# Fitting a nanobody to a Rhodococcus HNH protein

A phenylalanine sat on a helix, surrounded by acidic side chains. It marked our site on the target, an HNH endonuclease signature motif containing protein from Rhodococcus.

The target sequence: MTRISTVEDRFFDKLSESSTGCWRWIARRDRDGYGQFRVNRRTVVAHRWAYEFLVGEIPEGLVLDHLCRERSCVNPFHLDPVTVAENVRRAQRPDLLTHCANRHPWTPESLYLPPRGGRVCRLCNRRRRGRQAAPS

The starting nanobody: QVQLQESGGGLVQSGGSLRLSCAASRNILDFLIMGWYRQAPGNQRELVASITMLGRTKYVDSVKGRFTISRDIAENTVYLQMNSLNPEDTAVYYCKGLIFQGGVYSTYWGKGTQVTVSS

Modelled complex:
Amino acid sequence: MTRISTVEDRFFDKLSESSTGCWRWIARRDRDGYGQFRVNRRTVVAHRWAYEFLVGEIPEGLVLDHLCRERSCVNPFHLDPVTVAENVRRAQRPDLLTHCANRHPWTPESLYLPPRGGRVCRLCNRRRRGRQAAPS
Amino acid sequence: QVQLQESGGGLVQSGGSLRLSCAASRNILDFLIMGWYRQAPGNQRELVASITMLGRTKYVDSVKGRFTISRDIAENTVYLQMNSLNPEDTAVYYCKGLIFQGGVYSTYWGKGTQVTVSS
């Protein structure tokens, strides 16, 4: 044992990337299909750990919705922090990885990934300010 | 091959400041995350601070408000500004970078730089 293995090294050793870009958890999962990850002698939810590690704190009161509908996915760019009520509403919308909540397709022109995490659809901008639309 | 090289360690009195630098041999935006770790004798190596490709930072509680991780993308360098140092900060400090591409991750460590804080 000559090389130090950090927590993130152990995390990334437990992933397999799918053709859709999902980071599938290949280690232990709970009965609901969510990944379980051991950190500091505690078991944590793997996708929540990944989001906090790579993106930032999950705002208080919010849960992470899997836009890809793959419960074992821990790719934080497939996760969107939402209220519990919104998460329930979204559960009947399998198209959210490919479309925004108002059914605009995600394209390079419509997709904005803010520094605070989540996804923002530029086509859903209902204010008449003209800001931040990419020219071209 | 990717190389990370730390500098800026040394001996400083309690209450003092140091700035560590980690120069990378490639564009630091290729790293999903870069960070500083430290290891004191007899202890496990522990995270001190990290910065993601998007610029989000995280700190261990014991250094919040005293240490600041930052980067200079043009110089391919990540920094750790360490203020209000105390003897418990004495350790070897290591820079780490992680690249995750195409389902394969690669981890790179620097050789470390000694920080010694005298009382």
């Amino acid at each position: 044992m000559t090389r130090i293995s950090t927590v993130e090294d152990r995390f990334f050793d437990k992933l397999s990337e799918s053709s859709t870009g999902c980071w599938r958890w290949i280690a232990r999962r709970d009965r609901d299909g969510y990944g379980q990850f051991r950190v500091n002698r505690r078991t944590v939810v793997a996708h929540r750990w990944a989001y906090e590690f790579l993106v930032g704190e999950i705002p208080e009161g919010l849960v992470l919705d899997h836009l890809c509908r793959e419960r074992s996915c821990v790719n934080p760019f497939h996760l969107d922090p939402v209220t519990v009520a919104e998460n329930v509403r979204r559960a009947q919308r399998p198209d959210l990885l490919t479309h925004c909540a108002n059914r605009h397709p995600w394209t390079p022109e419509s997709l904005y990934l803010p520094p605070r995490g989540g996804r923002v659809c530029r086509l859903c901008n209902r204010r008449r300010r003209g800001r931040q639309a990419a020219p071209s | 091959q990717v190389q990370l090289q730390e500098s800026g360690g040394g001996l400083v009195q309690s209450g003092g400041s140091l700035r560590l630098s980690c120069a990378a041999s490639r564009n630091i935006l290729d790293f999903l995350i870069m960070g500083w770790y430290r290891q004191a004798p007899g202890n496990q190596r522990e995270l001190v601070a990290s910065i993601t490709m998007l610029g989000r930072t995280k700190y261990v509680d014991s250094v919040k408000g005293r240490f600041t991780i930052s980067r200079d993308i043009a110089e391919n360098t990540v920094y750790l500004q360490m203020n209000s140092l105390n003897p418990e900060d004495t350790a070897v400090y290591y820079c780490k970078g992680l690249i995750f591409q195409g389902g394969v991750y690669s981890t790179y460590w620097g050789k470390g730089t000694q920080v010694t804080v005298s009382s």

Every structure here came from a model, and every effect on binding was predicted from those structures rather than measured. Numbering runs sequentially along each chain, not by an antibody scheme.

That phenylalanine was target F12. At the start, binder L32 in CDR1 and L98, F100 and Y105 in CDR3 gathered around it, while binder K96 formed salt bridges with target E8 and D9. Binder I33 and T52 rested on target F53 and L54, on another helix. Each round was built on, and compared with, the best design so far, which we'll call the reference.

## Round 1

With F to V at position 100 and Y to R at position 105, predicted affinity fell. These CDR3 rings had covered target F12, with F100 also reaching target L15 and W23, and Y105 hydrogen bonding to target D13. The variant could not be placed reliably, so its contacts offered no explanation. The starting design remained the reference.

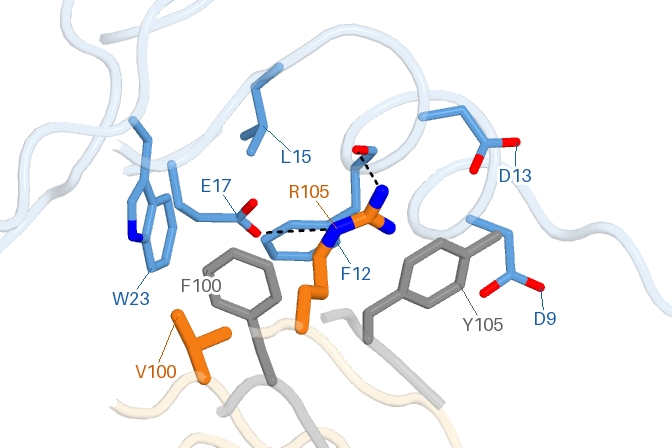
Y to R at 105 and F to V at 100 near target F12, D13 and W23, with old side chains gray, new ones orange and target residues blue. Here and below, any dashes link polar atoms that lie close in one sampled model; the text follows the consensus of the predictions, so the two can differ.

## Round 2

With L to P at position 32 and K to R at position 58, predicted affinity rose. In CDR1, proline kept target F12 but let go of target L54, and neighbouring binder I33 picked up target E8. In CDR2, lysine had only grazed target E52, whereas arginine lay against target F53. Both substitutions were carried forward.

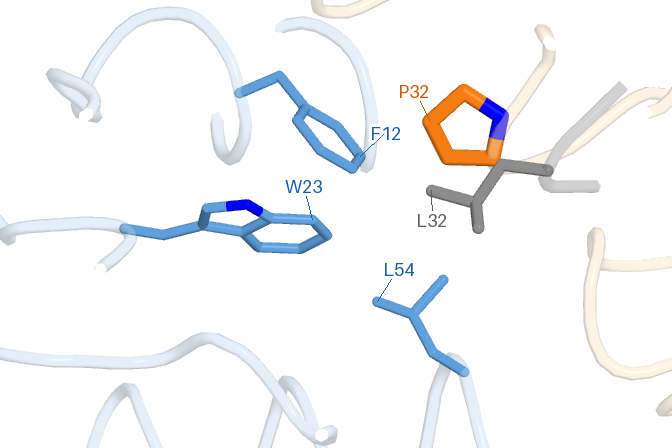
L to P at position 32, beside target F12, W23 and L54.

## Round 3

Reverting R to K at position 58 made the modelled interaction weaker. So arginine mattered in its own right, at least alongside binder P32, and it stayed. Both side chains leaned on target F53, leaving the difference unexplained by the contacts.

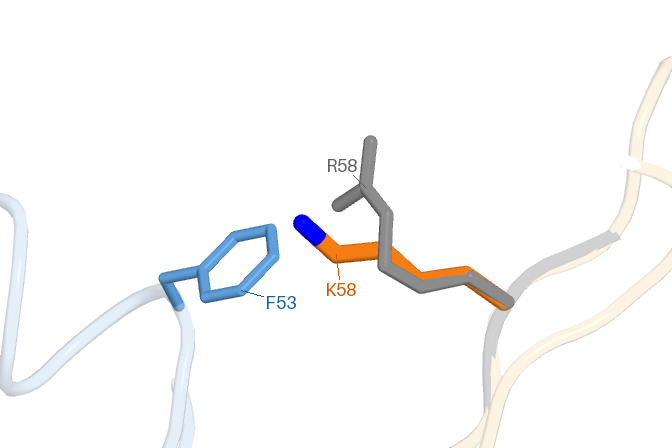
R to K at position 58 by target F53, with the old binder overlaid on the new pose.

## Round 4

L to I at position 54 and T to I at position 57 brought a predicted gain, and both entered the reference. In CDR2, I54 kept leucine's contacts with target V55 and F77 and added P76. Position 57 had no lasting contact before or after. Fuller packing on those nonpolar residues was a plausible cause, though the substitutions were not separated.

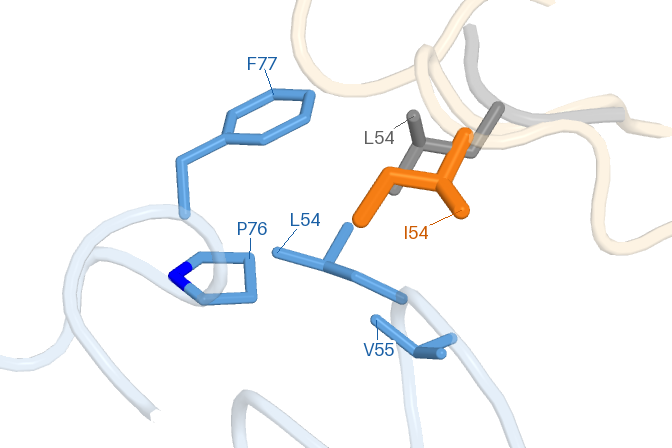
L to I at position 54, among target L54, V55, P76 and F77.

## Round 5

After R to Y at position 56, computed binding went down, so arginine remained. Either side chain at this CDR2 position lay along target L54, V55 and G56. Binder P32 lost a contact with target W23, but nothing at the substituted position accounted for the decline.

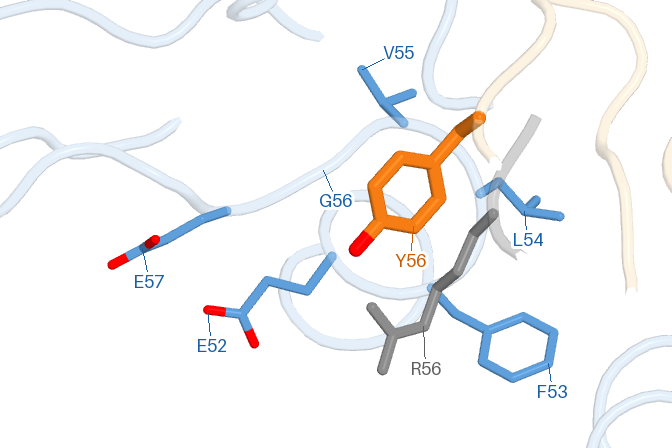
R to Y at position 56, along target E52 through E57.

## Round 6

Trimming I to V at position 33 made the modelled interaction stronger, and valine was kept. This CDR1 residue touched target F53 in both forms. Perhaps the smaller branched side chain fitted more comfortably against the ring, but the contacts showed no difference.

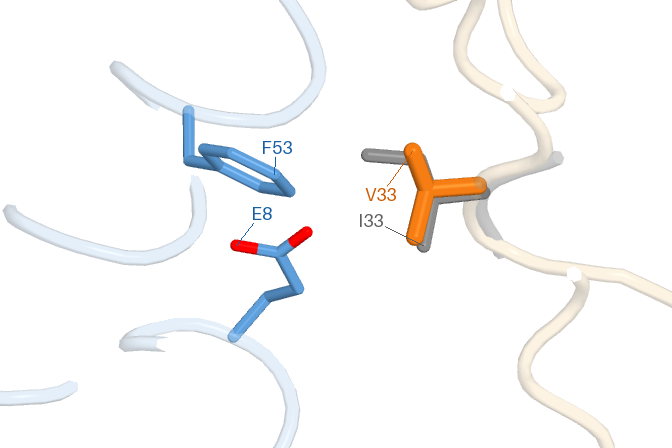
I to V at position 33, near target E8 and F53.

## Round 7

I to V at position 54 and K to S at position 96 produced a large predicted loss, and neither was kept. Valine gave up target P76 and touched L113 instead. In CDR3, serine lost lysine's hydrogen bond to target T6 and its salt bridges with E8 and D9, while binder Y37 also left T6. Removing a positive charge beside those acids was probably costly, though valine may have shared the blame.

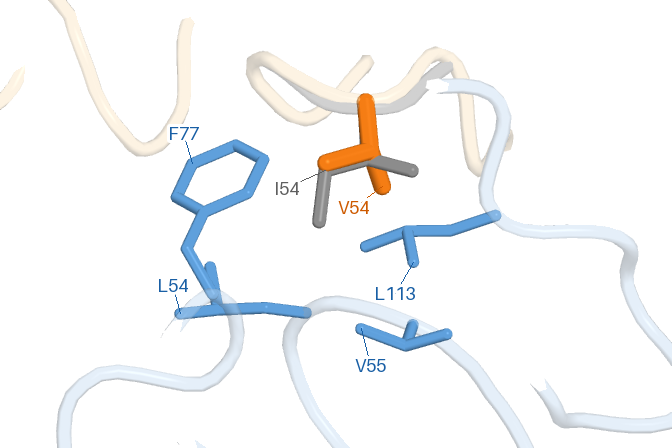
I to V at position 54 near target V55, F77 and L113, with the old binder overlaid on the new pose.

## Round 8

R to Y at position 56, now alongside binder V33, sent computed binding sharply down. Here arginine had hydrogen bonded to the backbone of target E52. Tyrosine lost that bond and the contact with target L54, and binder I54 slipped off target P76. Those losses may have added up. The reference held.

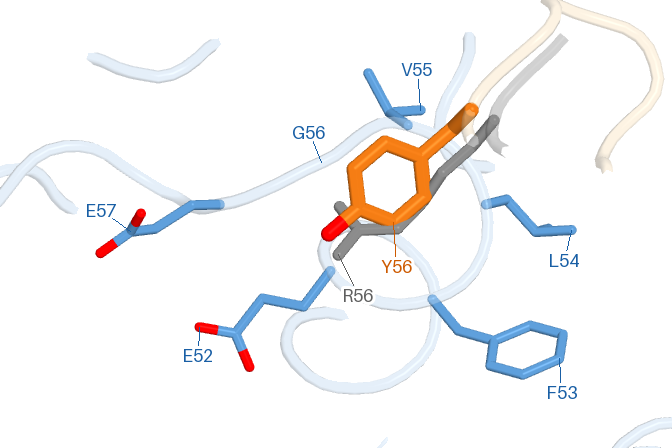
R to Y at position 56, beside target E52, L54, V55 and G56.

## Round 9

I to F at position 54 raised predicted affinity. The ring retained target V55, P76 and F77 and also reached target L54, although binder M53 lost touch with F77. A broad nonpolar face seemed to suit this patch where helix met loops, and phenylalanine joined the reference.

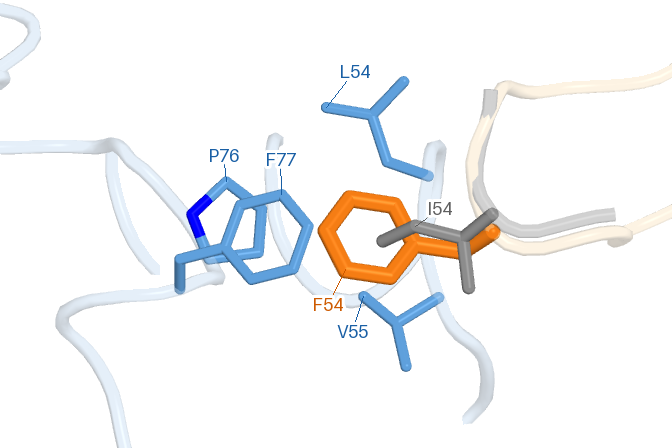
I to F at position 54, among target L54, V55, P76 and F77.

## Round 10

F to K at position 54 left the modelled interaction much weaker. Lysine still reached target L54, V55 and F77, and binder M53 regained F77, but the contact with target P76 disappeared. A flexible chain with a charged tip was presumably a poor replacement for a ring in such oily surroundings. Phenylalanine stayed.

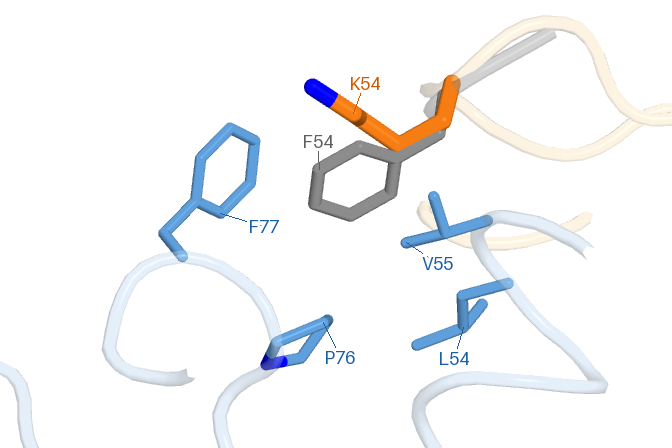
F to K at position 54, among target L54, V55, P76 and F77.

## Round 11

V to I at position 104 and T to V at position 107 left computed binding about level, and neither CDR3 substitution was adopted. Position 104 never settled against the target. V107, lacking threonine's hydroxyl, merely brushed target D9 where there had been a hydrogen bond, and binder K96 lost its salt bridge with target E8. New packing elsewhere, including binder F54 on target L113, may have compensated.

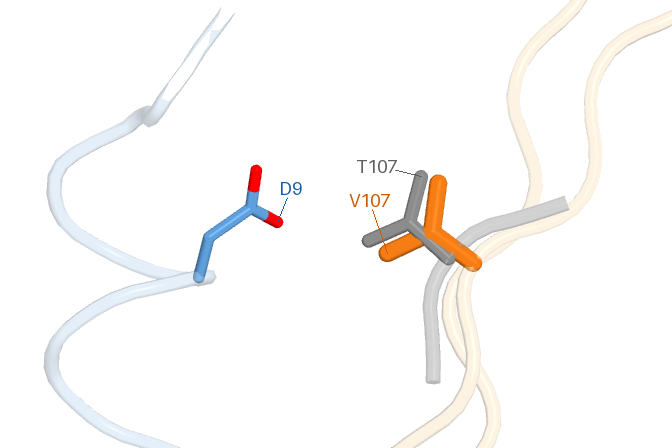
T to V at position 107, next to target D9.

## Round 12

R to Y at position 56, this time with binder F54 in place, made no real difference to predicted affinity. Tyrosine kept target V55 and G56 and again lost the bond to the E52 backbone, so that bond alone could hardly explain round 8. The substitution's cost apparently depended on its neighbours. Arginine was retained.

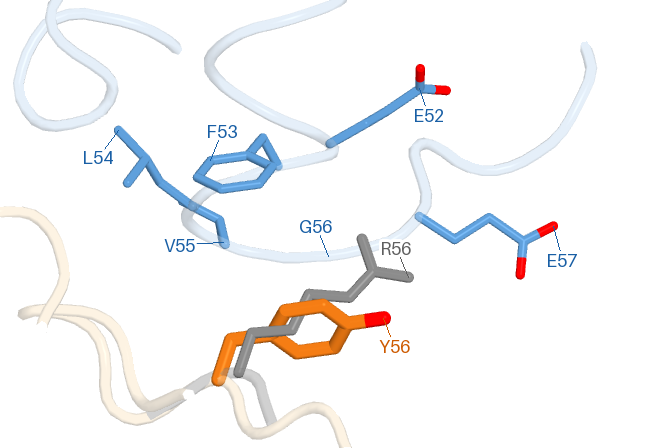
R to Y at position 56, with target E52, V55 and G56.

## Round 13

With T to R at position 52 and Y to E at position 105, predicted affinity fell steeply, and both were dropped. In CDR2, arginine traded threonine's hydrogen bond to the backbone of target L54 for one to F53, while binder R58 lost its hold on F53. Glutamate kept target F12, lost L15 and put negative charge near D9 and D13. Either disturbance could have been responsible, and renewed packing by binder F100 did not make up for them.

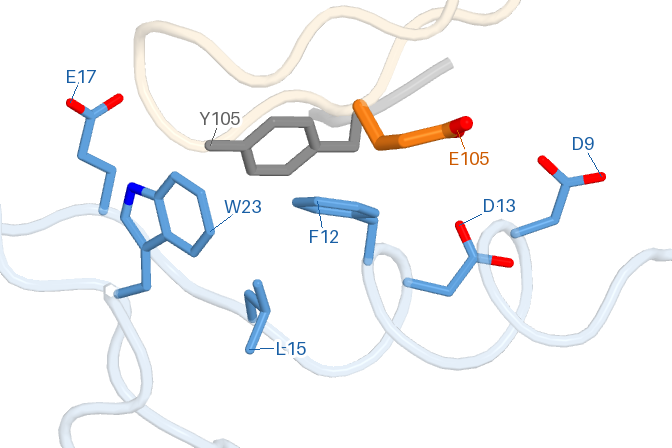
Y to E at position 105, near target D9, F12, D13 and L15.

## Round 14

F to Y at position 54 and F to P at position 100 left the modelled interaction much as it was, and the reference stood. Tyrosine covered target L54, V55 and P76 and hydrogen bonded to the F77 backbone. Binder F100 by now rested only on target E17, which proline just skimmed, while binder G103 gained a backbone bond to E17. The ring at 100 looked dispensable, unless the effects cancelled.

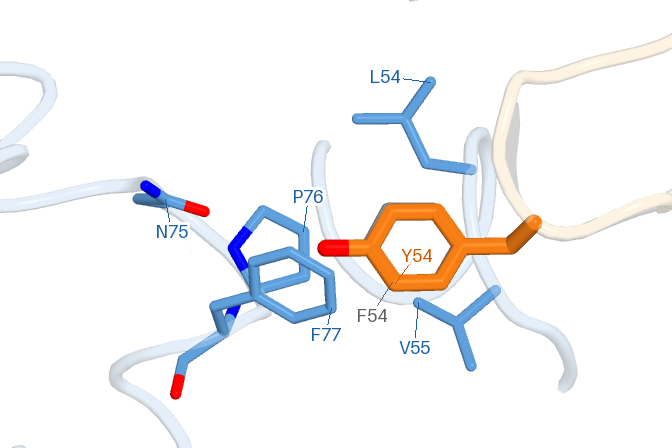
F to Y at position 54, among target L54, V55, P76 and F77.

## Round 15

Y to F at position 105 gave neither a clear predicted gain nor a loss. Phenylalanine kept target F12 and L15 and added W23, while binder L98 came away from target E8. This suggested that the ring mattered more than its hydroxyl. Tyrosine remained in the reference.

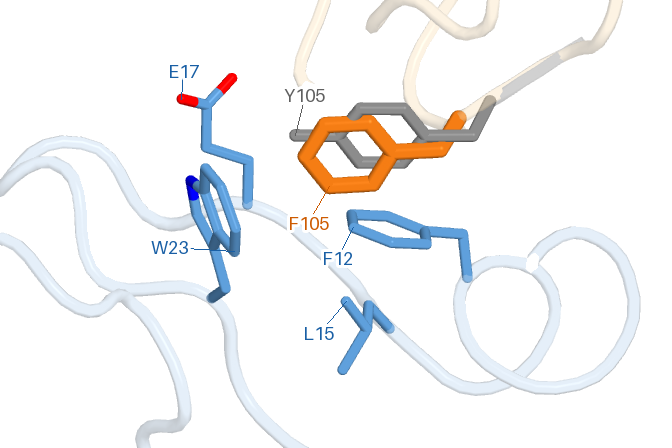
Y to F at position 105, beside target F12, L15 and W23.

## Round 16

T to L at position 52 drove computed binding far down. Leucine touched target F53 and L54 but had no hydroxyl to bond with the L54 backbone, and binder V33 lost target F53. The missing bond and the added bulk were both plausible causes. Threonine stayed.

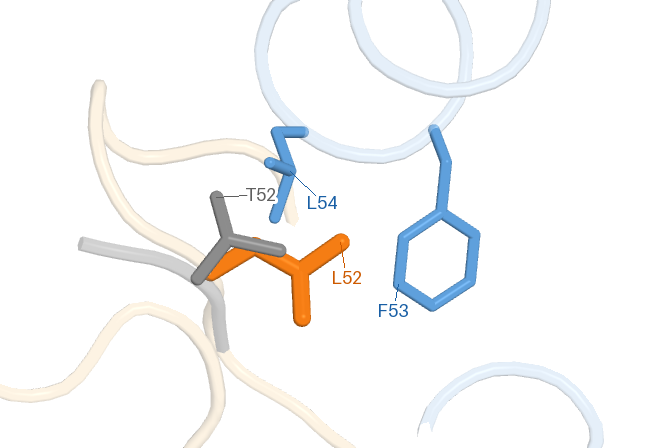
T to L at position 52, against target F53 and L54.

## Round 17

After R to V at position 56, predicted affinity was essentially unchanged. Valine touched only target V55, giving up G56 and the bond to the E52 backbone. As in round 12, arginine appeared replaceable once binder F54 was present, though the reference kept it.

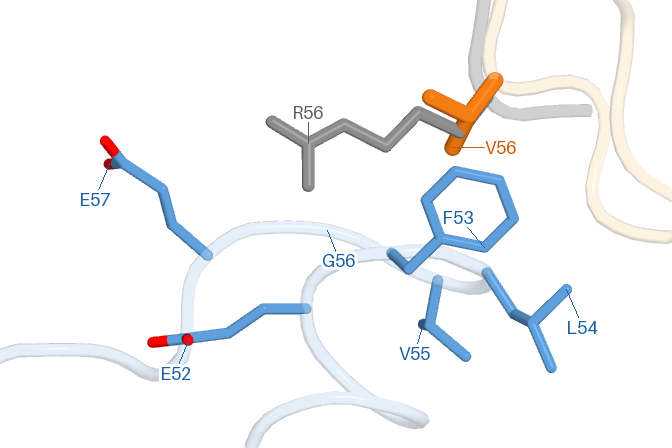
R to V at position 56, along target E52 through E57.

## Round 18

T to I at position 52 caused a large predicted loss and was discarded. Isoleucine, branched like threonine, still rested on target L54 but could not bond to its backbone. Binder R56 also lost target G56, and binder Y105 lost target L15. Every replacement tried at 52 was larger and lacked that bond, pointing to a need for a small side chain with a hydroxyl.

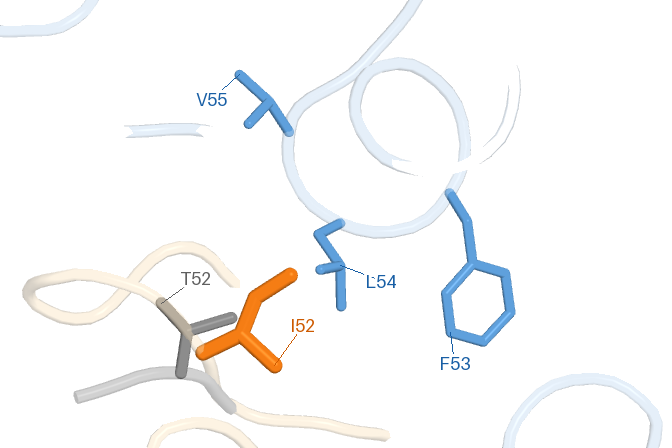
T to I at position 52 near target F53, L54 and V55, with the old binder overlaid on the new pose.

## What this target wants from a binder

The best design emerged in round 9, with predicted binding far stronger than at the start. It carried P32, V33, F54, I57 and R58.

Its sequence: QVQLQESGGGLVQSGGSLRLSCAASRNILDFPVMGWYRQAPGNQRELVASITMFGRIRYVDSVKGRFTISRDIAENTVYLQMNSLNPEDTAVYYCKGLIFQGGVYSTYWGKGTQVTVSS

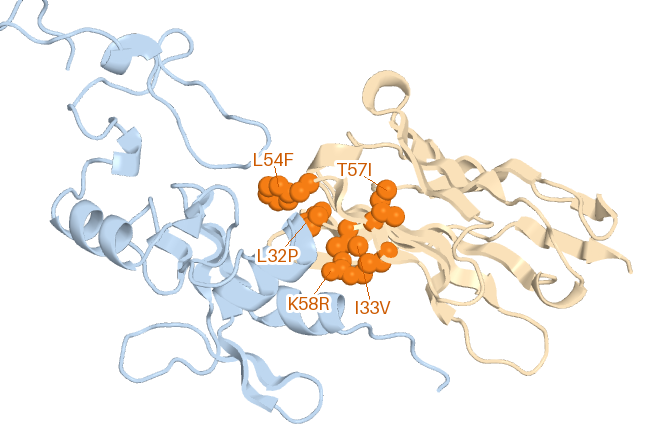
The whole final complex, with the target pale blue, the binder pale orange and side chains that differ from the start as orange spheres.

The clearest preferences lay in CDR2. The predictions favored an aromatic ring at binder position 54, spanning target L54, V55, P76 and F77. They favored threonine at 52, bonded to the backbone of target L54, and arginine at 58 against target F53, joined there by a compact valine at CDR1 position 33. Arginine was the safest choice at 56, although it mattered little once binder F54 had arrived.

In CDR3, where the evidence came mostly from paired substitutions, the predictions favored lysine at 96 facing target E8 and D9, and tyrosine or phenylalanine at 105 over target F12. They argued against bulk at binder position 52 and lysine at 54 and, less directly, against removing the charge at 96 or putting either charge in place of the ring at 105.